The target was the HPt domain-containing protein of Dubosiella newyorkensis.

Target sequence: MYTLKDCFKELGGSYEEVRKRLPSDKMIVKFLKKFIDDPSFASLQEAIQNKDREQAFLAAHTLKGVCQNLGMHDLYMQANQLSDLLRHEWDEQGVLVFEETVPVYERAIQAIEKI

Starting nanobody, numbered sequentially along the chain: QVQLQESGGGLVQAGGSLRLSCAASGGDFEIDEMAWFRQAPGKAREFAAGIRPLFDLPDYEDSVKGRFTISRDNAKNTMYLQMNSLKPEDTAVYYCAAIIRIYISGTGKKKYKLYWGKGTQVTVSS

Predicted starting complex, target first:
């Protein structure tokens, strides 16, 4: 049976750490399922395609914060790197980091969908 | 079409407070993210504080943590920034920013675009 602990292992995070912040498994599942509808990744993708630094930064920064609070460590690391790269000026390395972020995001969505 | 209107800027002495407002208007839209950026003289525009309406999760740059409080009135599509214990280093033009979800007519597809206000000047004197 696929558990929340199994899900957080796939997300690179810790169920125990998230449980300190969210008081029940039901609440954790609720917030993880809400992440499926979070627009930050789609906004980031559009911003990268358009080379819109400020939109890309804001979307990555928001994604970083959501992932940190939900214990999605692997995606947090990608979003944090993008946020840092694009904070002050456009950096083409951001396109490459975003390409690496896509499969991490897809794995996170697939993990969440199993619970 | 979408417009962001800032208000509440001005001149204040160090240690003082100001409250900025940003109202969004101009049609049928959904706001996915809202934030305040600031641009100090001679510097790039930088993130200061943000709030995601769906999750209601505020976030702040380290330099403003504990002094600034962001909040939102969802019914009015208005974001607020309460700025306390102001320092001369907070002197900047403050811009409201929002990522707006736009529905493409006839397709069911969505597009996300960042909108900016005109900015409001905050000046903190010694």
């Amino acid at each position: 049976m696929y558990t929340l602990k199994d899900c957080f292992k796939e997300l690179g995070g810790s169920y125990e750490e998230v449980r300190k912040r969210l008081p029940s498994d039901k609440m954790i599942v609720k917030f993880l399922k809400k992440f499926i509808d979070d627009p930050s990744f789609a906004s980031l993708q559009e911003a990268i395609q358009n080379k819109d630094r400020e939109q890309a930064f804001l979307a990555a920064h928001t994604l970083k914060g959501v992932c940190q609070n939900l214990g999605m460590h692997d995606l947090y690391m990608q979003a944090n790197q993008l946020s840092d790269l694009l904070r002050h000026e456009w950096d083409e390395q951001g396109v490459l980091v975003f390409e690496e972020t896509v499969p991490v995001y897809e794995r996170a969505i697939q993990a969440i969908e199993k619970i | 079409q979408v417009q962001l209107q800032e208000s509440g800027g001005g001149l204040v002495q160090a240690g003082g407070s100001l409250r900025l407002s940003c109202a969004a208007s101009g049609g049928d839209f959904e706001i996915d993210e809202m934030a305040w950026f600031r641009q100090a003289p001679g510097k790039a525009r930088e993130f200061a504080a943000g709030i995601r309406p769906l999750f209601d999760l505020p976030d702040y740059e380290d330099s403003v943590k504990g002094r600034f409080t962001i909040s939102r009135d969802n019914a009015k599509n208005t974001m607020y920034l309460q700025m306390n214990s102001l320092k001369p280093e907070d002197t900047a033009v403050y811009y409201c920013a929002a990522i707006i979800r736009i529905y493409i007519s006839g397709t069911g597809k969505k597009k996300y675009k960042l909108y900016w206000g005109k900015g409001t000047q905050v000046t903190v004197s010694s």

Every structure, gain, loss and neutral effect described here was computed rather than measured.

## Round 1

Lysine in place of Asp32, phenylalanine in place of Leu54, aspartate in place of Tyr112 and threonine in place of Leu114 together appeared detrimental to the nanobody's predicted binding. In CDR3, Tyr112 had rested against target Pro39, Ala42, Ser43 and Glu46, and Leu114 against target Glu54 and Gln55. Smaller, polar side chains may have weakened this packing, but the variant could not be placed reliably. The starting design remained the template, meaning the best design so far.

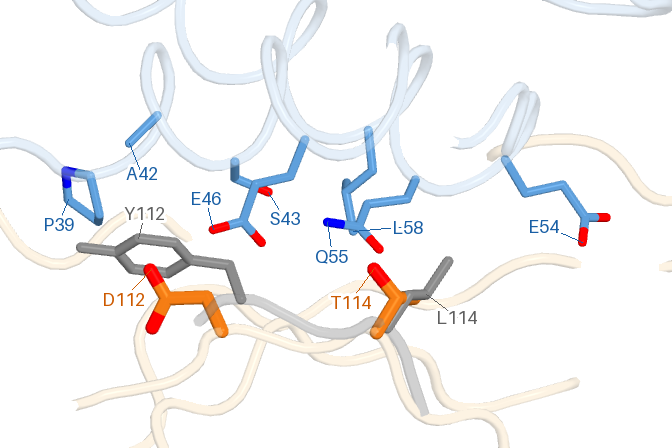
Binder Asp112 and Thr114 overlaid on the template's pose near target Pro39, Glu46 and Gln55, with old side chains gray, new ones orange and target residues blue. Only one of the repeated predictions is pictured each time, with dashes for its possible hydrogen bonds; a bond that most other predictions lack is treated as absent in the text.

## Round 2

With valine in place of Ile99, tyrosine in place of Arg101, arginine in place of Tyr112 and isoleucine in place of Leu114, the binder was predicted to be far inferior. Ile99 had contacted target Ser43 and Leu58, so three CDR3 packing residues changed at once. No dependable structure emerged, no single replacement could be blamed, and none was kept.

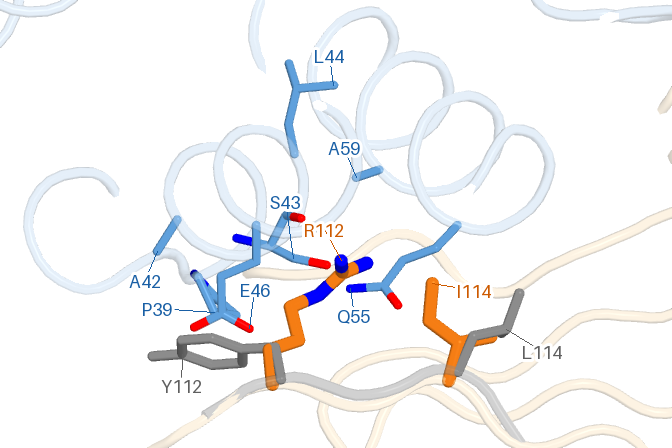
Binder Arg112 and Ile114 overlaid on the template's pose near target Ser43, Glu46 and Gln55.

## Round 3

Arginine in place of Ile102 probably made no real difference to affinity, as modelled. Neither side chain at this CDR3 position touched the target consistently, and the template stood.

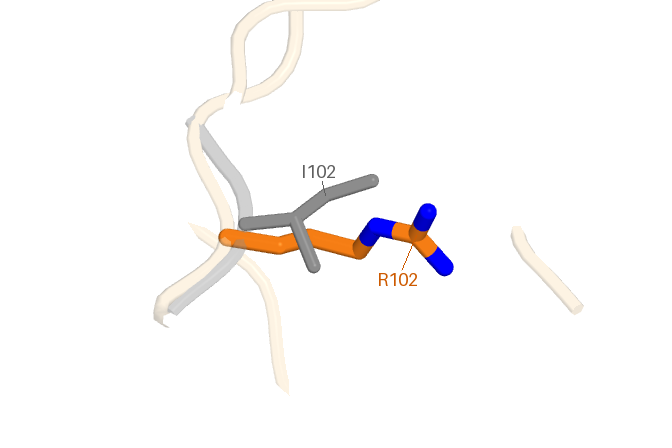
Arginine in place of binder Ile102, with no target residue near enough to draw.

## Round 4

Glutamine in place of Arg52, with histidine in place of Leu114, severely impaired predicted binding and was discarded. Arg52, in CDR2, had formed a salt bridge with target Asp38 and lain against target Thr62. Either its loss or the polar ring at binder position 114 could have been responsible; the new contacts were uncertain.

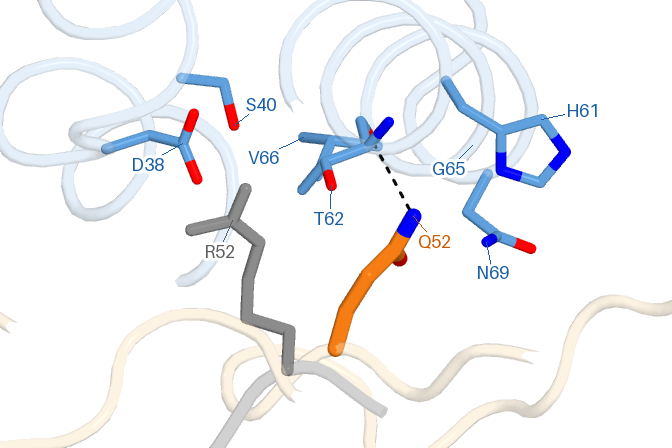
Glutamine in place of binder Arg52, near target Asp38 and Thr62.

## Round 5

Valine in place of Leu114 yielded a looser binder by prediction and was dropped. Besides packing, the leucine had made a backbone hydrogen bond with target Gln55. The variant's position was unresolved, but valine, shorter and branched closer to the backbone, may have fitted this helical surface less well.

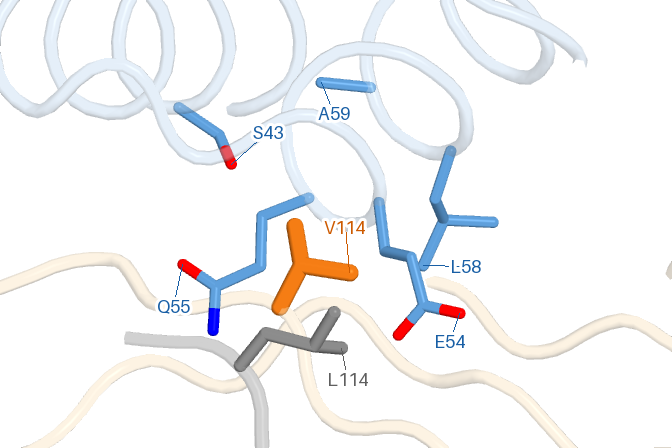
Valine in place of binder Leu114, near target Glu54 and Gln55.

## Round 6

Asparagine in place of Asp32 and leucine in place of Tyr112 appeared harmful to computed binding, so neither was retained. Both original residues, in CDR1 and CDR3 respectively, had touched target Pro39. Leucine perhaps lacked the ring's broad surface, although no reliable model showed this.

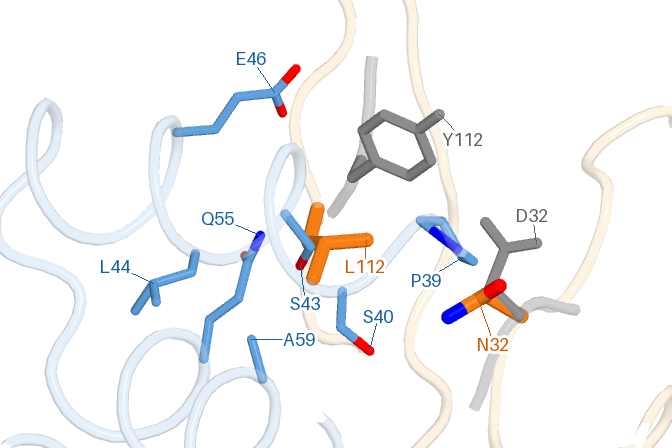
Binder Asn32 and Leu112 overlaid on the template's pose near target Pro39 and Ser43.

## Round 7

With leucine in place of Phe55 and proline in place of Leu114, the binder was expected to be much poorer, and the template stayed. Phe55, in CDR2, had met target Val66. Proline restricts the backbone and has no amide hydrogen, so it may have disturbed the bond to target Gln55, but the new arrangement was undetermined.

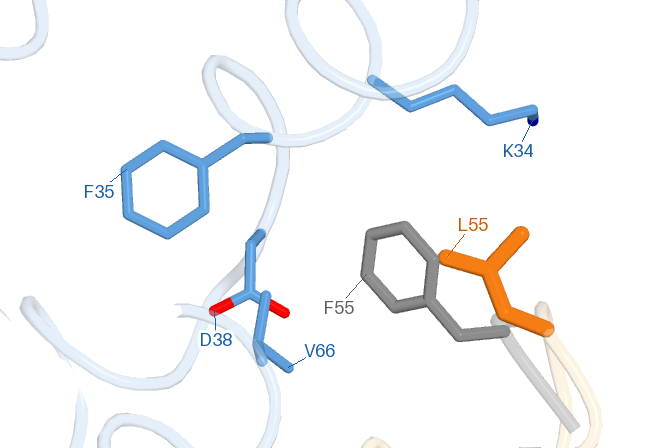
Binder Leu55 overlaid on the template's pose near target Phe35 and Val66.

## Round 8

Methionine in place of Asp32 and histidine in place of Leu114 amounted to a large predicted loss of affinity and were set aside. Whether contacts with target Pro39, Glu54 and Gln55 survived was unclear. His114 had now accompanied two large losses, making it suspect without isolating it.

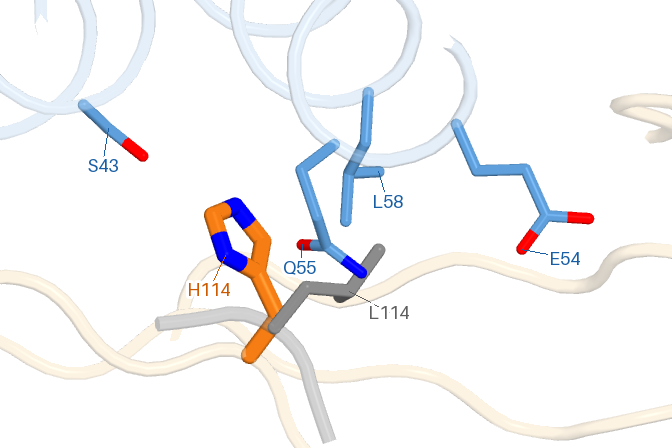
Histidine in place of binder Leu114, near target Glu54 and Gln55.

## Round 9

Phenylalanine in place of Asp32, aspartate in place of Arg101, tyrosine in place of Lys110 and asparagine in place of Tyr112 greatly impaired modelled binding. Arg101 and Lys110 had only grazed target Pro39 and Glu46, respectively, so losing the well-packed Tyr112 ring was a plausible cause. The variant had no trustworthy placement and was abandoned.

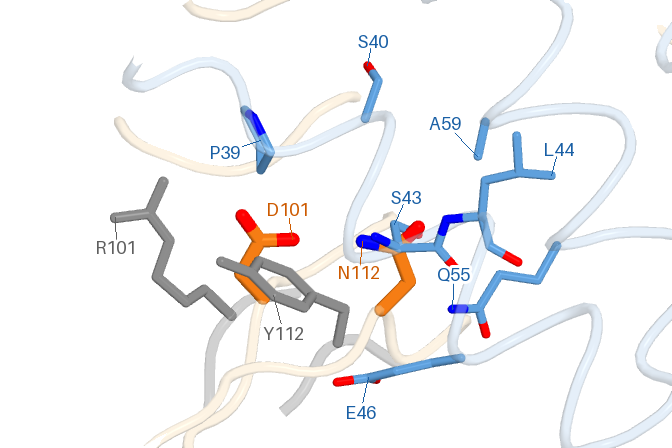
Binder Asp101 and Asn112 overlaid on the template's pose near target Pro39 and Glu46.

## Round 10

Serine in place of Lys110 yielded a binder predicted to match the template, which was retained. Both CDR3 side chains merely brushed target Glu46, suggesting that this charge contributed little. Binder Ile99 lost its packing against target Ser43 at no evident cost.

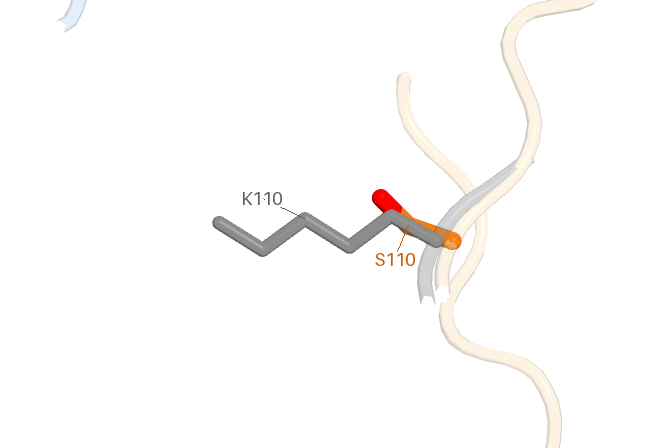
Serine in place of binder Lys110, with no target residue near enough to draw.

## Round 11

Methionine in place of Ala35 appeared detrimental to predicted binding and was not adopted. This CDR1 alanine had sat against target Leu58. The longer side chain may have crowded a snug contact, though the resulting geometry was uncertain.

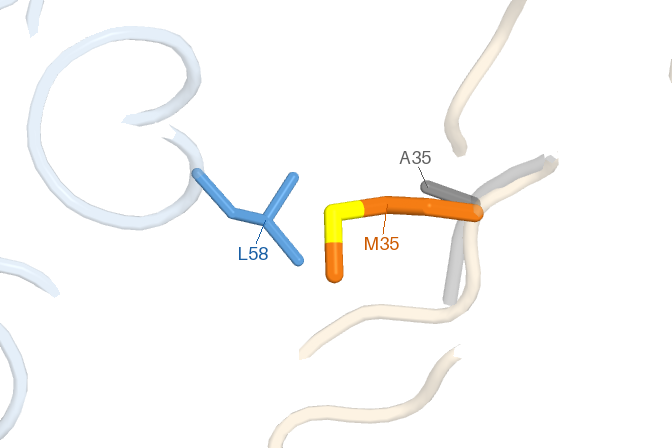
Binder Met35 overlaid on the template's pose near target Leu58.

## Round 12

With lysine in place of Tyr112, the binder was computed to be far inferior and was rejected. Although its contacts were unresolved, this variant isolated the position. A flexible, charged chain apparently could not reproduce the ring's packing along target Pro39, Ala42 and Ser43, even with acidic target Glu46 nearby.

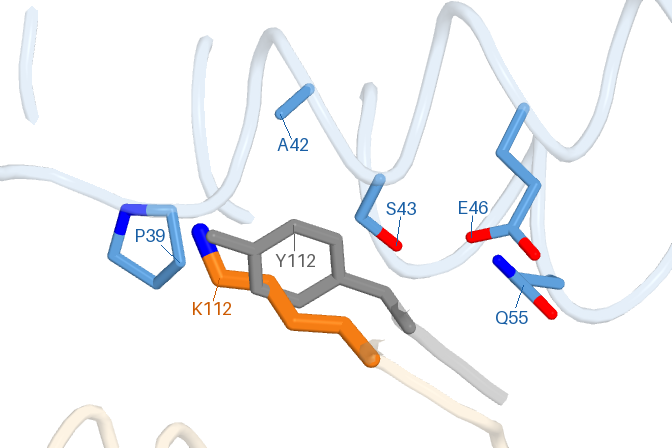
Lysine in place of binder Tyr112, near target Pro39, Ser43 and Glu46.

## Round 13

Aspartate in place of Glu33 and proline in place of Lys111 probably cost affinity, by prediction, and neither was kept. Glu33, in CDR1, had hydrogen-bonded to target Ser40 and Thr62, whereas Lys111 had scarcely reached target Glu46. Aspartate may have been too short, or proline may have bent CDR3; no dependable structure distinguished these explanations.

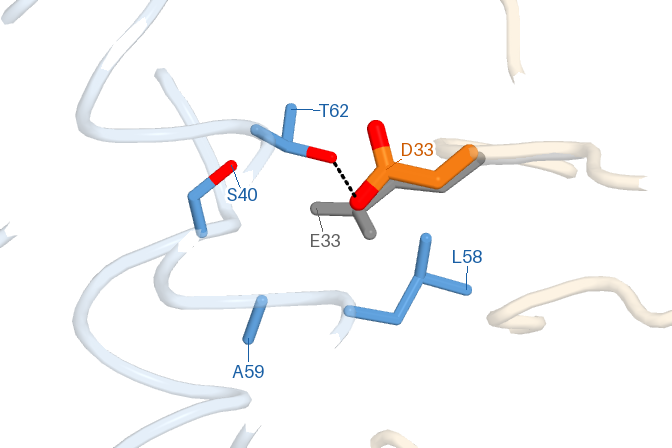
Aspartate in place of binder Glu33, near target Ser40 and Thr62.

## Round 14

Serine in place of Glu33 and valine in place of Ala35 impaired predicted binding, leaving the template unchanged. The new contacts could not be established. Serine may have fallen short of target Ser40 and Thr62, while valine may have crowded target Leu58.

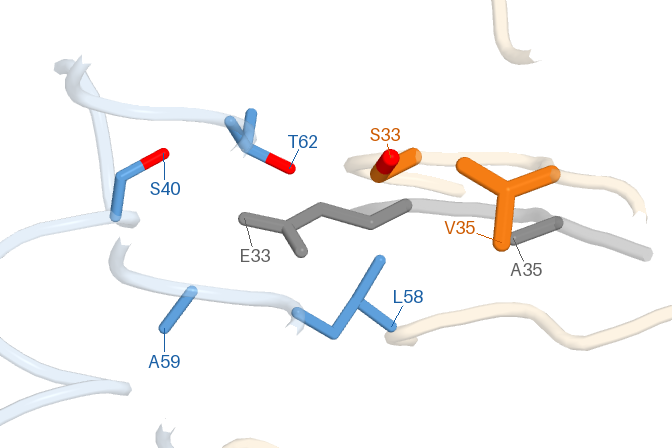
Binder Ser33 and Val35 near target Ser40, Leu58 and Thr62.

## Round 15

Isoleucine in place of Asp32 and arginine in place of Lys111 yielded a binder predicted to be tighter, which became the template. Ile32 still lay against target Pro39, whose nonpolar ring plausibly suited it better than aspartate. Arg111, like lysine, only skimmed target Glu46. Binder Glu33 gained packing with target Leu58, while binder Ile99 and Tyr112 lost theirs with target Ser43 and Glu46, respectively. Neither replacement was tested alone.

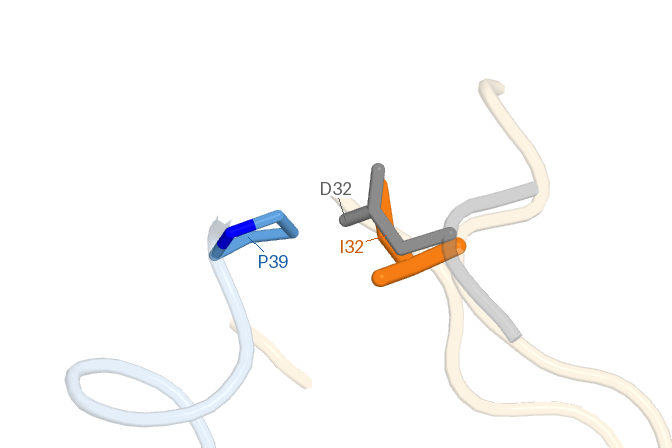
Isoleucine in place of binder Asp32, beside target Pro39.

## Round 16

Asparagine in place of Arg52 appeared beneficial to modelled binding and was carried forward. The salt bridge to target Asp38 became a hydrogen bond, a bond to target Ser40 disappeared, and packing against target Thr62 persisted. Binder Phe55, Leu57 and Tyr112 gained packing with target Phe35, Asn69 and Glu46, respectively. The compact amide may have let CDR2 settle closer, and lost charge now seemed an unlikely explanation for round 4.

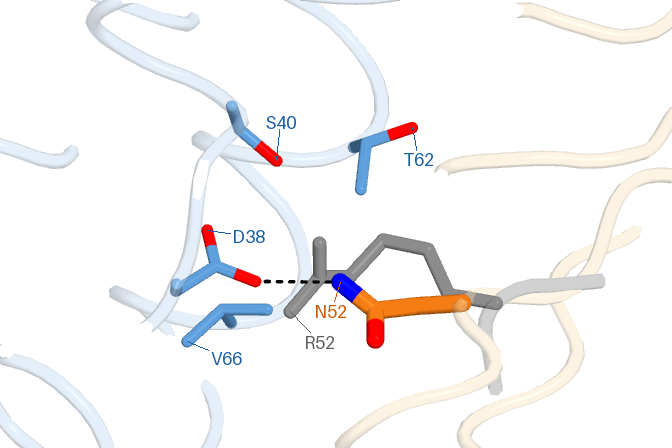
Asparagine in place of binder Arg52, near target Asp38, Ser40 and Thr62.

## Round 17

With serine in place of Phe29, leucine in place of Phe55, isoleucine in place of Leu57 and serine in place of Gly106, the binder was predicted to be superior, and all four were kept. Phe55 had covered target Lys34, Phe35, Asp38, Val66 and Leu70; Leu55 met target Val66 and Asn69. Leu57 had packed against that same pair, whereas Ile57 only grazed Asn69. Binder positions 29 and 106 had no persistent contact before or after.

In the framework, binder Phe37 exchanged target Phe57 for Glu54 and Leu58, and binder Arg45 gained a backbone hydrogen bond with target Arg53. Binder Asn52 lost its bond to target Asp38 and its packing against Thr62. These mixed changes did not clearly explain the gain.

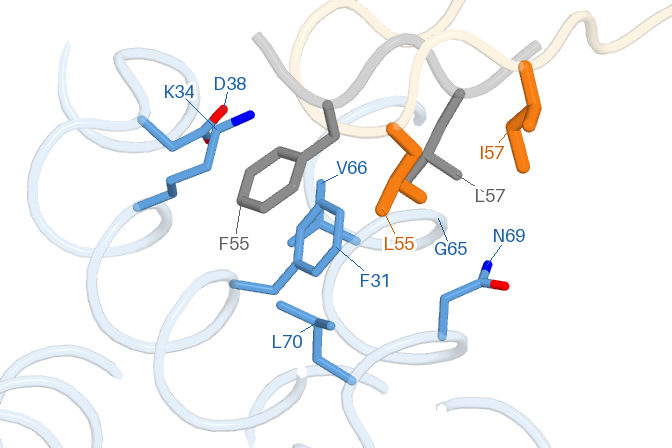
Binder Leu55 and Ile57 near target Val66, Asn69 and Leu70.

## The resulting design

The round 17 design was the best overall, with a confidently modelled interface and predicted binding far better than at the start.

Final sequence: QVQLQESGGGLVQAGGSLRLSCAASGGDSEIIEMAWFRQAPGKAREFAAGINPLLDIPDYEDSVKGRFTISRDNAKNTMYLQMNSLKPEDTAVYYCAAIIRIYISSTGKKRYKLYWGKGTQVTVSS

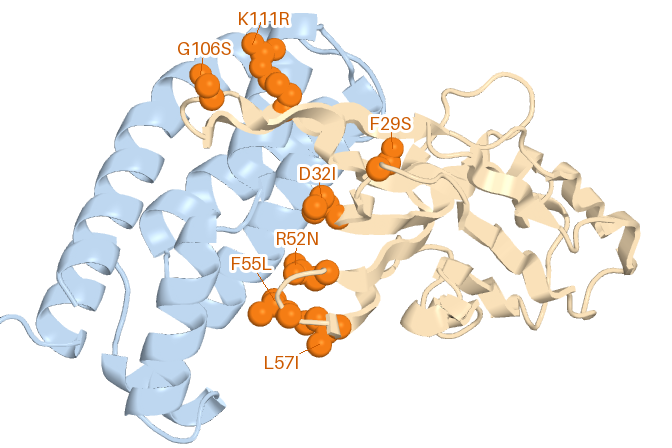
The whole final complex, with the target pale blue, the binder pale orange and side chains differing from the start as orange spheres.

The predictions favored keeping aromatic Tyr112 along target Pro39, Ala42 and Ser43, and Leu114 against target Glu54 and Gln55. They also favored small Ala35 facing target Leu58 and, less directly, long, acidic Glu33 reaching target Thr62. The untested framework supplied aromatic packing through Phe37, Phe47 and Trp116, and a salt bridge from Arg45 to target Glu54.

Among the replacements, the predictions favored compact, polar Asn52, which finally bonded to the backbone of target Thr62. In combinations, they favored aliphatic Ile32 and Leu55 against target Pro39 and Val66, respectively, and basic Arg111, which ultimately formed a salt bridge with target Glu46. They argued against removing the ring at binder position 112, changing Leu114 even conservatively, enlarging Ala35 and probably shortening Glu33.